# Nanobody variants against an ACT domain-containing protein

Target, an ACT domain-containing protein from an Armatimonadota bacterium: MYNEVRVFVENKPGKLSRVVELLGNAHIDLLALDVADEGQYGVFKILTAEPDRARQVLADAGMTVAFNRVAVIEIEDKPGGLIGLANALERGGLNVTEAYGCILERGKRALFVIKGENLEAIESAASEAGLKSLESLE

Starting nanobody (VHH): QWQLVESGGGLVQAGGSLRLSCTASGFPDRILLEGWYRQTAGNEREWVAFIFQNGVAYYADSVKGRFTISRDNAKNTVYLQMNSLKPEDTAVYYCATLDAENPTRFSWGQGTPVTVSS

Backbone model:
Amino acid sequence: MYNEVRVFVENKPGKLSRVVELLGNAHIDLLALDVADEGQYGVFKILTAEPDRARQVLADAGMTVAFNRVAVIEIEDKPGGLIGLANALERGGLNVTEAYGCILERGKRALFVIKGENLEAIESAASEAGLKSLESLE
Amino acid sequence: QWQLVESGGGLVQAGGSLRLSCTASGFPDRILLEGWYRQTAGNEREWVAFIFQNGVAYYADSVKGRFTISRDNAKNTVYLQMNSLKPEDTAVYYCATLDAENPTRFSWGQGTPVTVSS
Repeated sequence: MYNEVRVFVENKPGKLSRVVELLGNAHIDLLALDVADEGQYGVFKILTAEPDRARQVLADAGMTVAFNRVAVIEIEDKPGGLIGLANALERGGLNVTEAYGCILERGKRALFVIKGENLEAIESAASEAGLKSLESLE
Repeated sequence: QWQLVESGGGLVQAGGSLRLSCTASGFPDRILLEGWYRQTAGNEREWVAFIFQNGVAYYADSVKGRFTISRDNAKNTVYLQMNSLKPEDTAVYYCATLDAENPTRFSWGQGTPVTVSS
């Protein structure tokens, strides 16, 4: 299991730019960024190798920040690279509530980030499909 | 295990004031976002106000300038001060809380009815 960084923002322009600027000035690389609009507020979902440091930098700047626990599964970056994982999740009857991916090494390695009801079962299903679950991205 | 306890609803004449309270127990340092929604019969819940962990507050246009949301961190309580009440403010008011342990879904109170008579 891994910590995704979540930033909760009011509906004002410039919030994404400020987050990216703060992390960039701290030399924290973004591996993935997802933006969700919840109607009256926004959520930035940040995958980084330094989640604790990213949380602290953003919190020190006065932002509302939390961790969200996720499964991070390493897959091949090629057509069909998700099939084994998708089949394993289906066989386990596992509910996925959020998912996104990012490329680590083009044509070779990618990450698939998963949120669901039972992260332990999701990681077990990935292992049974021969896939690696990551607890560190360094 | 935590819970939201709402209070302060009731019957008030137009032009009057009420103060709603919502107390969260069991996770005082984990609240990310708190707010109020309201619902009239046959309609979906309507957003009223939010307050972020850092104290930034914002409001729906229909209540701006009349309603004030505030938080007492020592009591883990969020208040909605409702002034210059109008009959169209009549609704069941719901407290909503987003916490750091479950940052993806609101927790809701049971609702407190407010009736504004003309």

The site lay across the target's strands and adjoining loops. It included the aromatic F8 and Y41, the polar E10 and Q40, and the stretch from G62 to N68. The nanobody met it with all three CDRs and part of the framework. Residues were numbered sequentially along each chain, without an antibody scheme. Every structure and outcome here was computed, and nothing was measured.

Each round changed the template, meaning the best design up to that point.

## CDR2 and its surroundings

Round 1 made the change F52Y in CDR2, where the phenylalanine had rested against target F8, V9 and E10. The variant ranked lower, and the starting design remained the template. No reliable pose emerged to show the new contacts. Tyrosine adds only a hydroxyl, so the tip of the ring may have lacked either the room or a partner for a polar group.

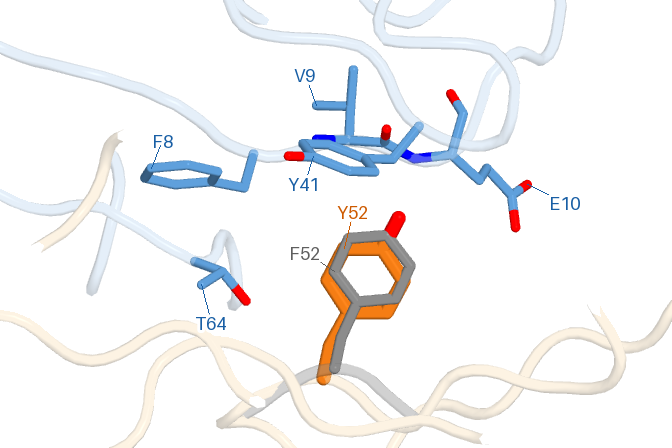
F52Y beside target F8, V9, E10, Y41 and T64, with the old side chain gray, the new one orange and target residues blue. Each close-up shows one of several predicted models, with close polar atoms joined by dashes; only those that persist from model to model count as bonds in the text.

Round 2 tried F50V, replacing a CDR2 ring that lay against target Q40 and Y41. It ranked lower than the template and was dropped. The complex could not be modelled with confidence. Valine is hydrophobic but much shorter than phenylalanine, and it probably could not cover the same part of the target loop.

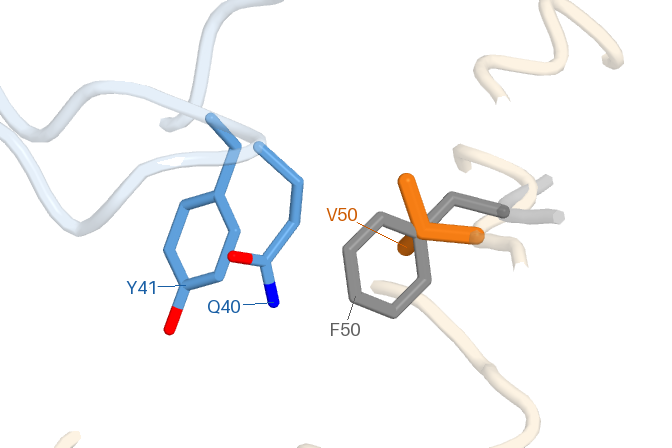
F50V with target Q40 and Y41.

Round 3 paired Q53N in CDR2 with N102Q in CDR3. Q53 had only grazed target T64, and N102 had no lasting contact. The ranking hardly moved, so neither change was kept. N53 packed against T64 and hydrogen-bonded to it, while Q102 found no partner. Binder F52 also reached T64, but binder P103 lost target F8. These gains and losses may have cancelled.

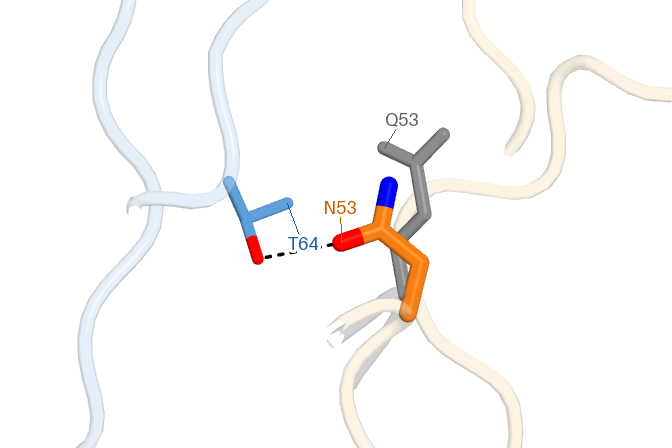
Q53N next to target T64.

Round 4 introduced Y58T in CDR2, where the tyrosine had leaned on target E10. This design ranked higher and became the template. T58 scarcely reached E10, and binder V56 now packed there instead. Removing a bulky ring may have let CDR2 settle more comfortably around the glutamate, though that exchange of contacts did not fully explain the gain.

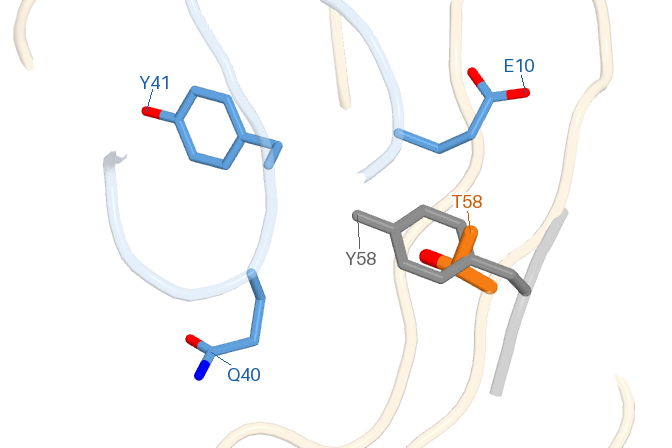
Y58T with target E10, Q40 and Y41.

## Where CDR1 and CDR2 meet the target

Round 5 combined R30A in CDR1 with Q53T in CDR2. R30 had hydrogen-bonded to the backbone of target V65 while sitting near the like charge of target R55, and Q53 lay against T64 in this template. The pair ranked lower and was set aside. A30 made no steady contact, while T53 formed a hydrogen bond to T64. Either the lost backbone bond or the shorter, branched side chain at 53 could have been responsible.

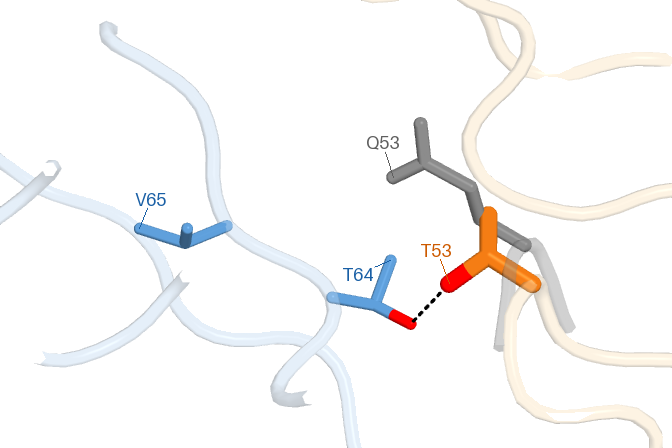
Q53T beside target T64 and V65.

In round 6 the changes were I31P in CDR1 and V56T in CDR2. I31 had no regular partner on the target, and V56 had touched E10. The result ranked about level with the template, which stayed in place. P31 also stayed clear of the target, T56 kept the E10 contact, and binder F52 lost a contact with target Y41. Threonine has nearly the shape of valine, which probably let it fill the same space.

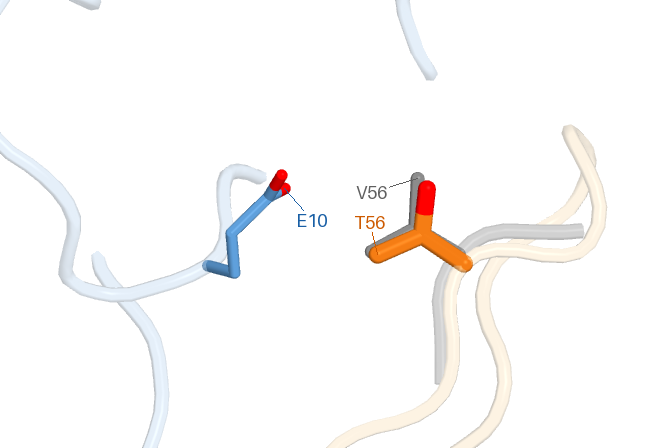
V56T next to target E10.

Round 7 tested I31P alone, again replacing an isoleucine with no steady target contact. The ranking was essentially unchanged, and the template kept I31. Proline gained no contact either. CDR1 apparently tolerated the restricted backbone without benefiting from it in this setting.

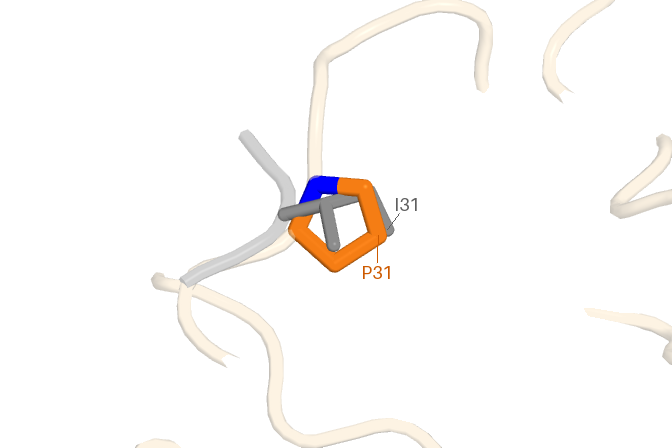
I31P, with no target residue near enough to be drawn.

## Around target F8, Y41 and V65

Round 8 made L33Q in CDR1, where the leucine had packed against target Y41. The variant ranked far lower and was discarded. Its placement on the target was uncertain. Glutamine is not far from leucine in size, so the likely cost was polarity: an amide gives up favorable bonds to water when it is buried against a ring.

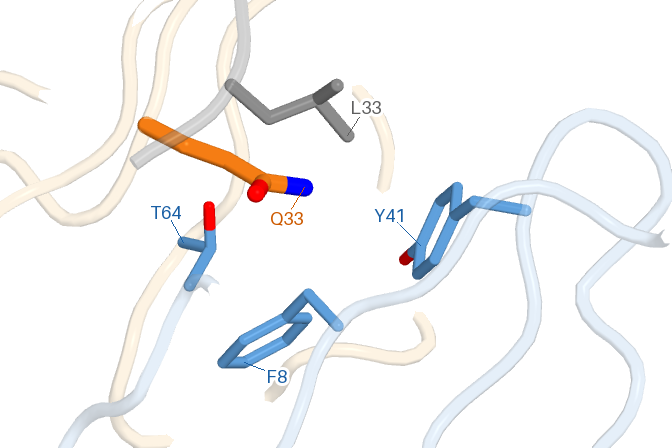
L33Q among target F8, Y41 and T64.

Round 9 brought F106A to CDR3, at another residue that rested on target Y41. The design ranked far below the template, and F106 stayed. A106 had no stable contact, and a hydrogen bond gained between framework Y37 and target Q40 did not make up the difference. A methyl group probably left bare the part of Y41 that the phenyl ring had covered.

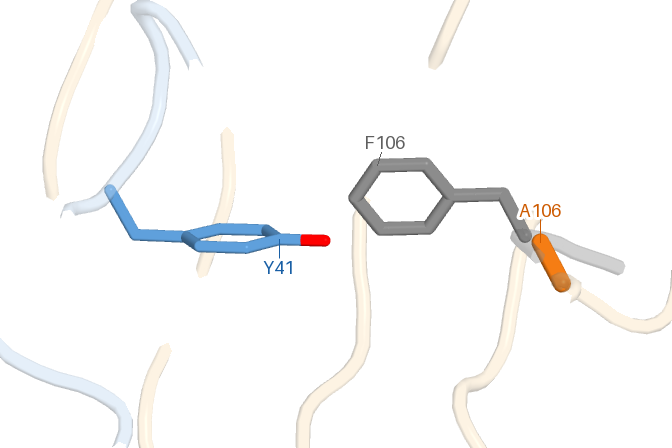
F106A beside target Y41.

The change in round 10 was L98H, at a CDR3 leucine touching both target F8 and Y41. It ranked far lower and was not carried forward. There was no dependable pose to inspect. Histidine is flat and carries polar nitrogens, and it may have suited the space by these two rings poorly in both shape and chemistry.

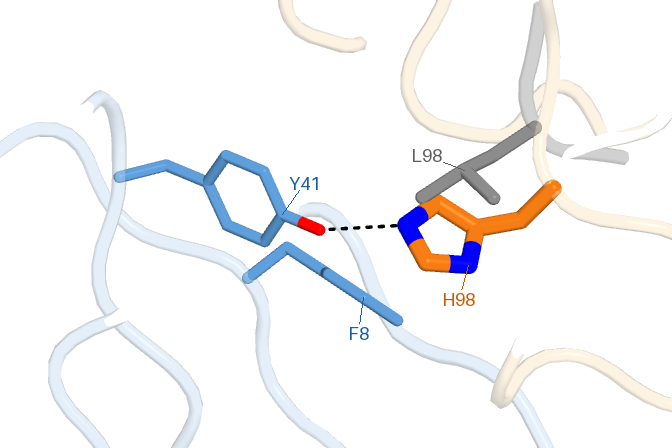
L98H with target F8 and Y41.

Round 11 tried R30G, removing the CDR1 arginine that bonded to the backbone of target V65 close to target R55. Variant and template ranked about equally, so R30 was retained. G30 had no lasting contact. Relief from charge repulsion may have offset the lost hydrogen bond. This made Q53T the likelier cause of the drop in round 5, although glycine and alanine need not behave alike.

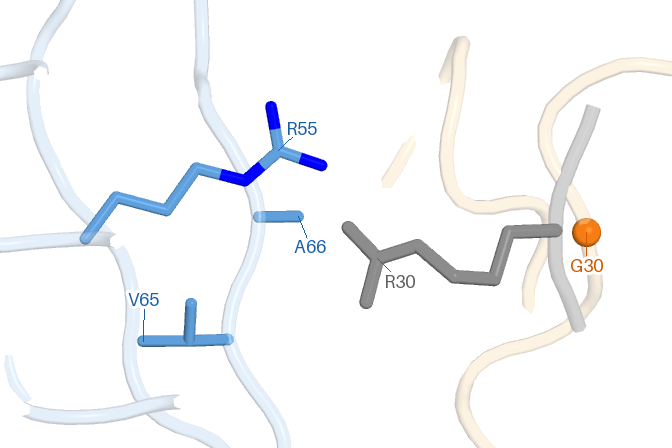
R30G near target R55, V65 and A66.

Round 12 joined R30Y with L98W. The arginine had bonded to the target's V65 backbone near R55, and the leucine had lain against target F8 and Y41. Together the changes ranked far lower, leaving the template as it was. No trustworthy pose was obtained. Tryptophan may have crowded the two target rings, which would fit the poor showing of histidine at 98, but a cost from Y30 could not be excluded.

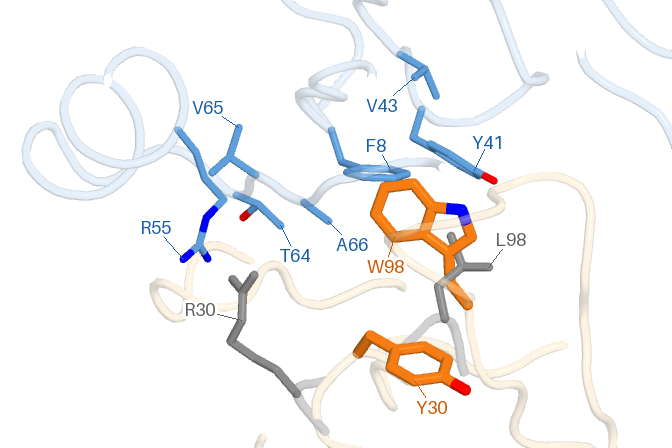
L98W and R30Y laid onto the earlier design's pose, with target F8, Y41, V43, R55, T64, V65 and A66.

## The CDR loops across the target's strands

Round 13 combined L33M in CDR1 with P103L in CDR3. L33 had contacted target Y41, and P103 had contacted target N68. The variant ranked far lower and was rejected. Yet both new residues reached more of the target: M33 touched F8 and Y41, and L103 touched F8, A66 and N68. Binder T58 also picked up target E10, while binder L98 lost Y41. That loss, the flexibility of methionine or a loop loosened without its proline might have outweighed the added packing. Neither change was tested alone.

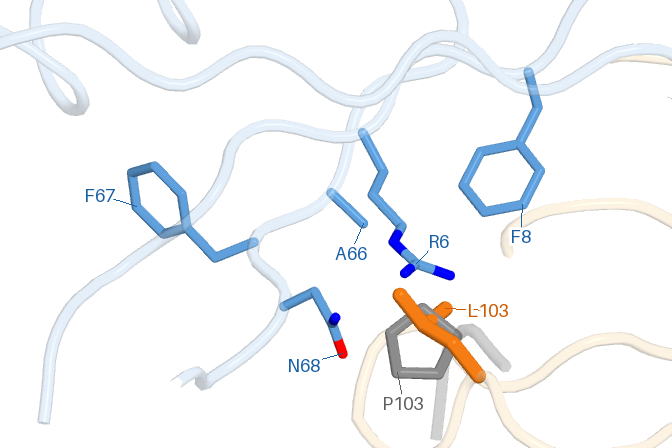
P103L with target R6, F8, A66, F67 and N68.

Round 14 made V56T in CDR2 and A100P in CDR3. V56 had packed against target E10, and A100 had just brushed target F67. The pair ranked higher, and both changes joined Y58T in the template. T56 touched E10 only lightly, and P100 had no steady contact.

Contacts shifted elsewhere. Binder L33 gained target F8, binder P103 gained A66, and binder Q53 formed a backbone hydrogen bond with T64. Meanwhile binder L32 left F8 and T64, and binder N54 lost its bond to the backbone of target G62. Since V56T had made little difference alongside I31P, a plausible reading was that P100 stiffened CDR3 and adjusted how the nanobody sat, though no variant isolated it.

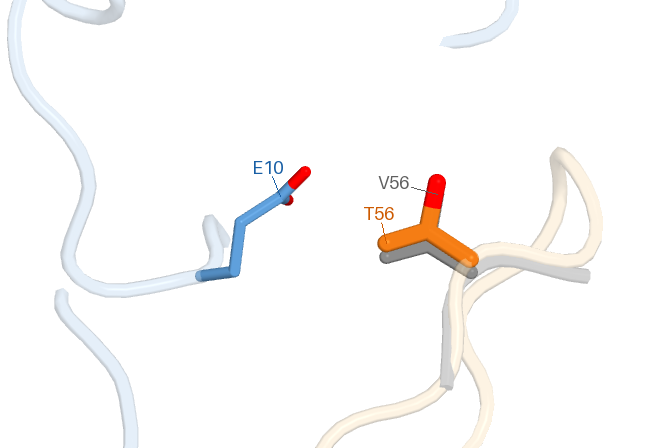
V56T shown with target E10.

Round 15 made two CDR1 changes, I31P and L33F. In the template, I31 had no consistent contact and L33 rested on target F8. The new design ranked higher and took over as the template. F33 packed against target F8, Y41 and T64, P31 lay along T64, V65 and A66, and binder Q53 added target M63. A rigid, nonpolar ring probably suited this aromatic patch better than polar glutamine or flexible methionine, and filled more of it than leucine. I31P alone had been neutral on an earlier template, which pointed toward L33F, but the proline now met the target and may have contributed.

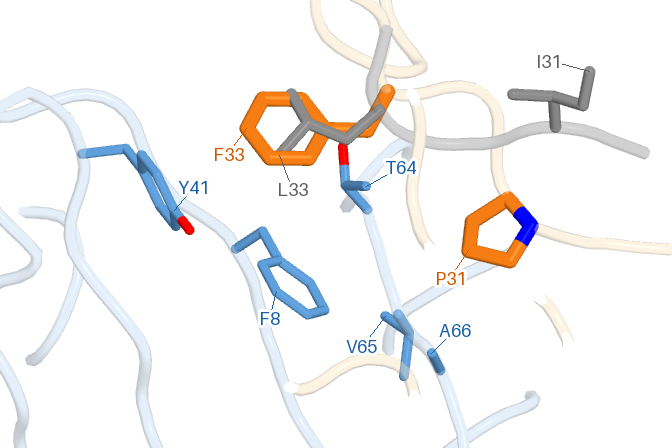
L33F and I31P with target F8, Y41, T64, V65 and A66.

## The whole interface

The best design came from round 15 and carried I31P, L33F, V56T, Y58T and A100P. It ranked far higher than the start, and its interface was predicted with confidence.

Final nanobody: QWQLVESGGGLVQAGGSLRLSCTASGFPDRPLFEGWYRQTAGNEREWVAFIFQNGTATYADSVKGRFTISRDNAKNTVYLQMNSLKPEDTAVYYCATLDPENPTRFSWGQGTPVTVSS

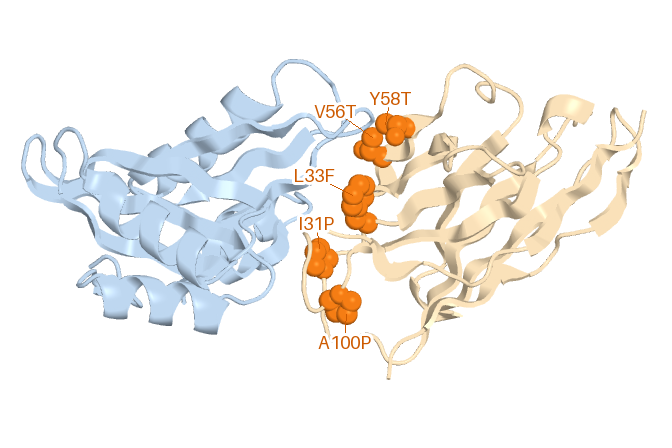
The final complex, with the target pale blue, the binder pale orange and the side chains that differ from the start as orange spheres.

The predictions favored, above all, nonpolar cover for target F8 and Y41. Binder F33 touched both rings, L98 lay on F8, F106 on Y41, F50 on Q40 and Y41, and F52 on F8, V9 and E10. Among the residues tried, the favored set was phenylalanine at 33, 50, 52 and 106, with leucine at 98.

Around that core, binder P31, Q53 and P103 followed the target from M63 to N68. Framework W47 rested on target Q40, and binder R105 formed a salt bridge with target E117, though neither position was varied. The predictions preferred a small threonine to tyrosine at 58, and prolines at 31 and 100 each arrived as part of a favorable pair. The arginine at 30 appeared dispensable.

The changes to avoid, by these predictions, were polar groups at binder positions 33, 52 and 98 and small side chains at 50 and 106. The pairs R30A with Q53T, R30Y with L98W, and L33M with P103L were also disfavored. Added contacts did not reliably raise a design's rank, and a close hydrophobic fit around target F8 and Y41 seemed to matter most.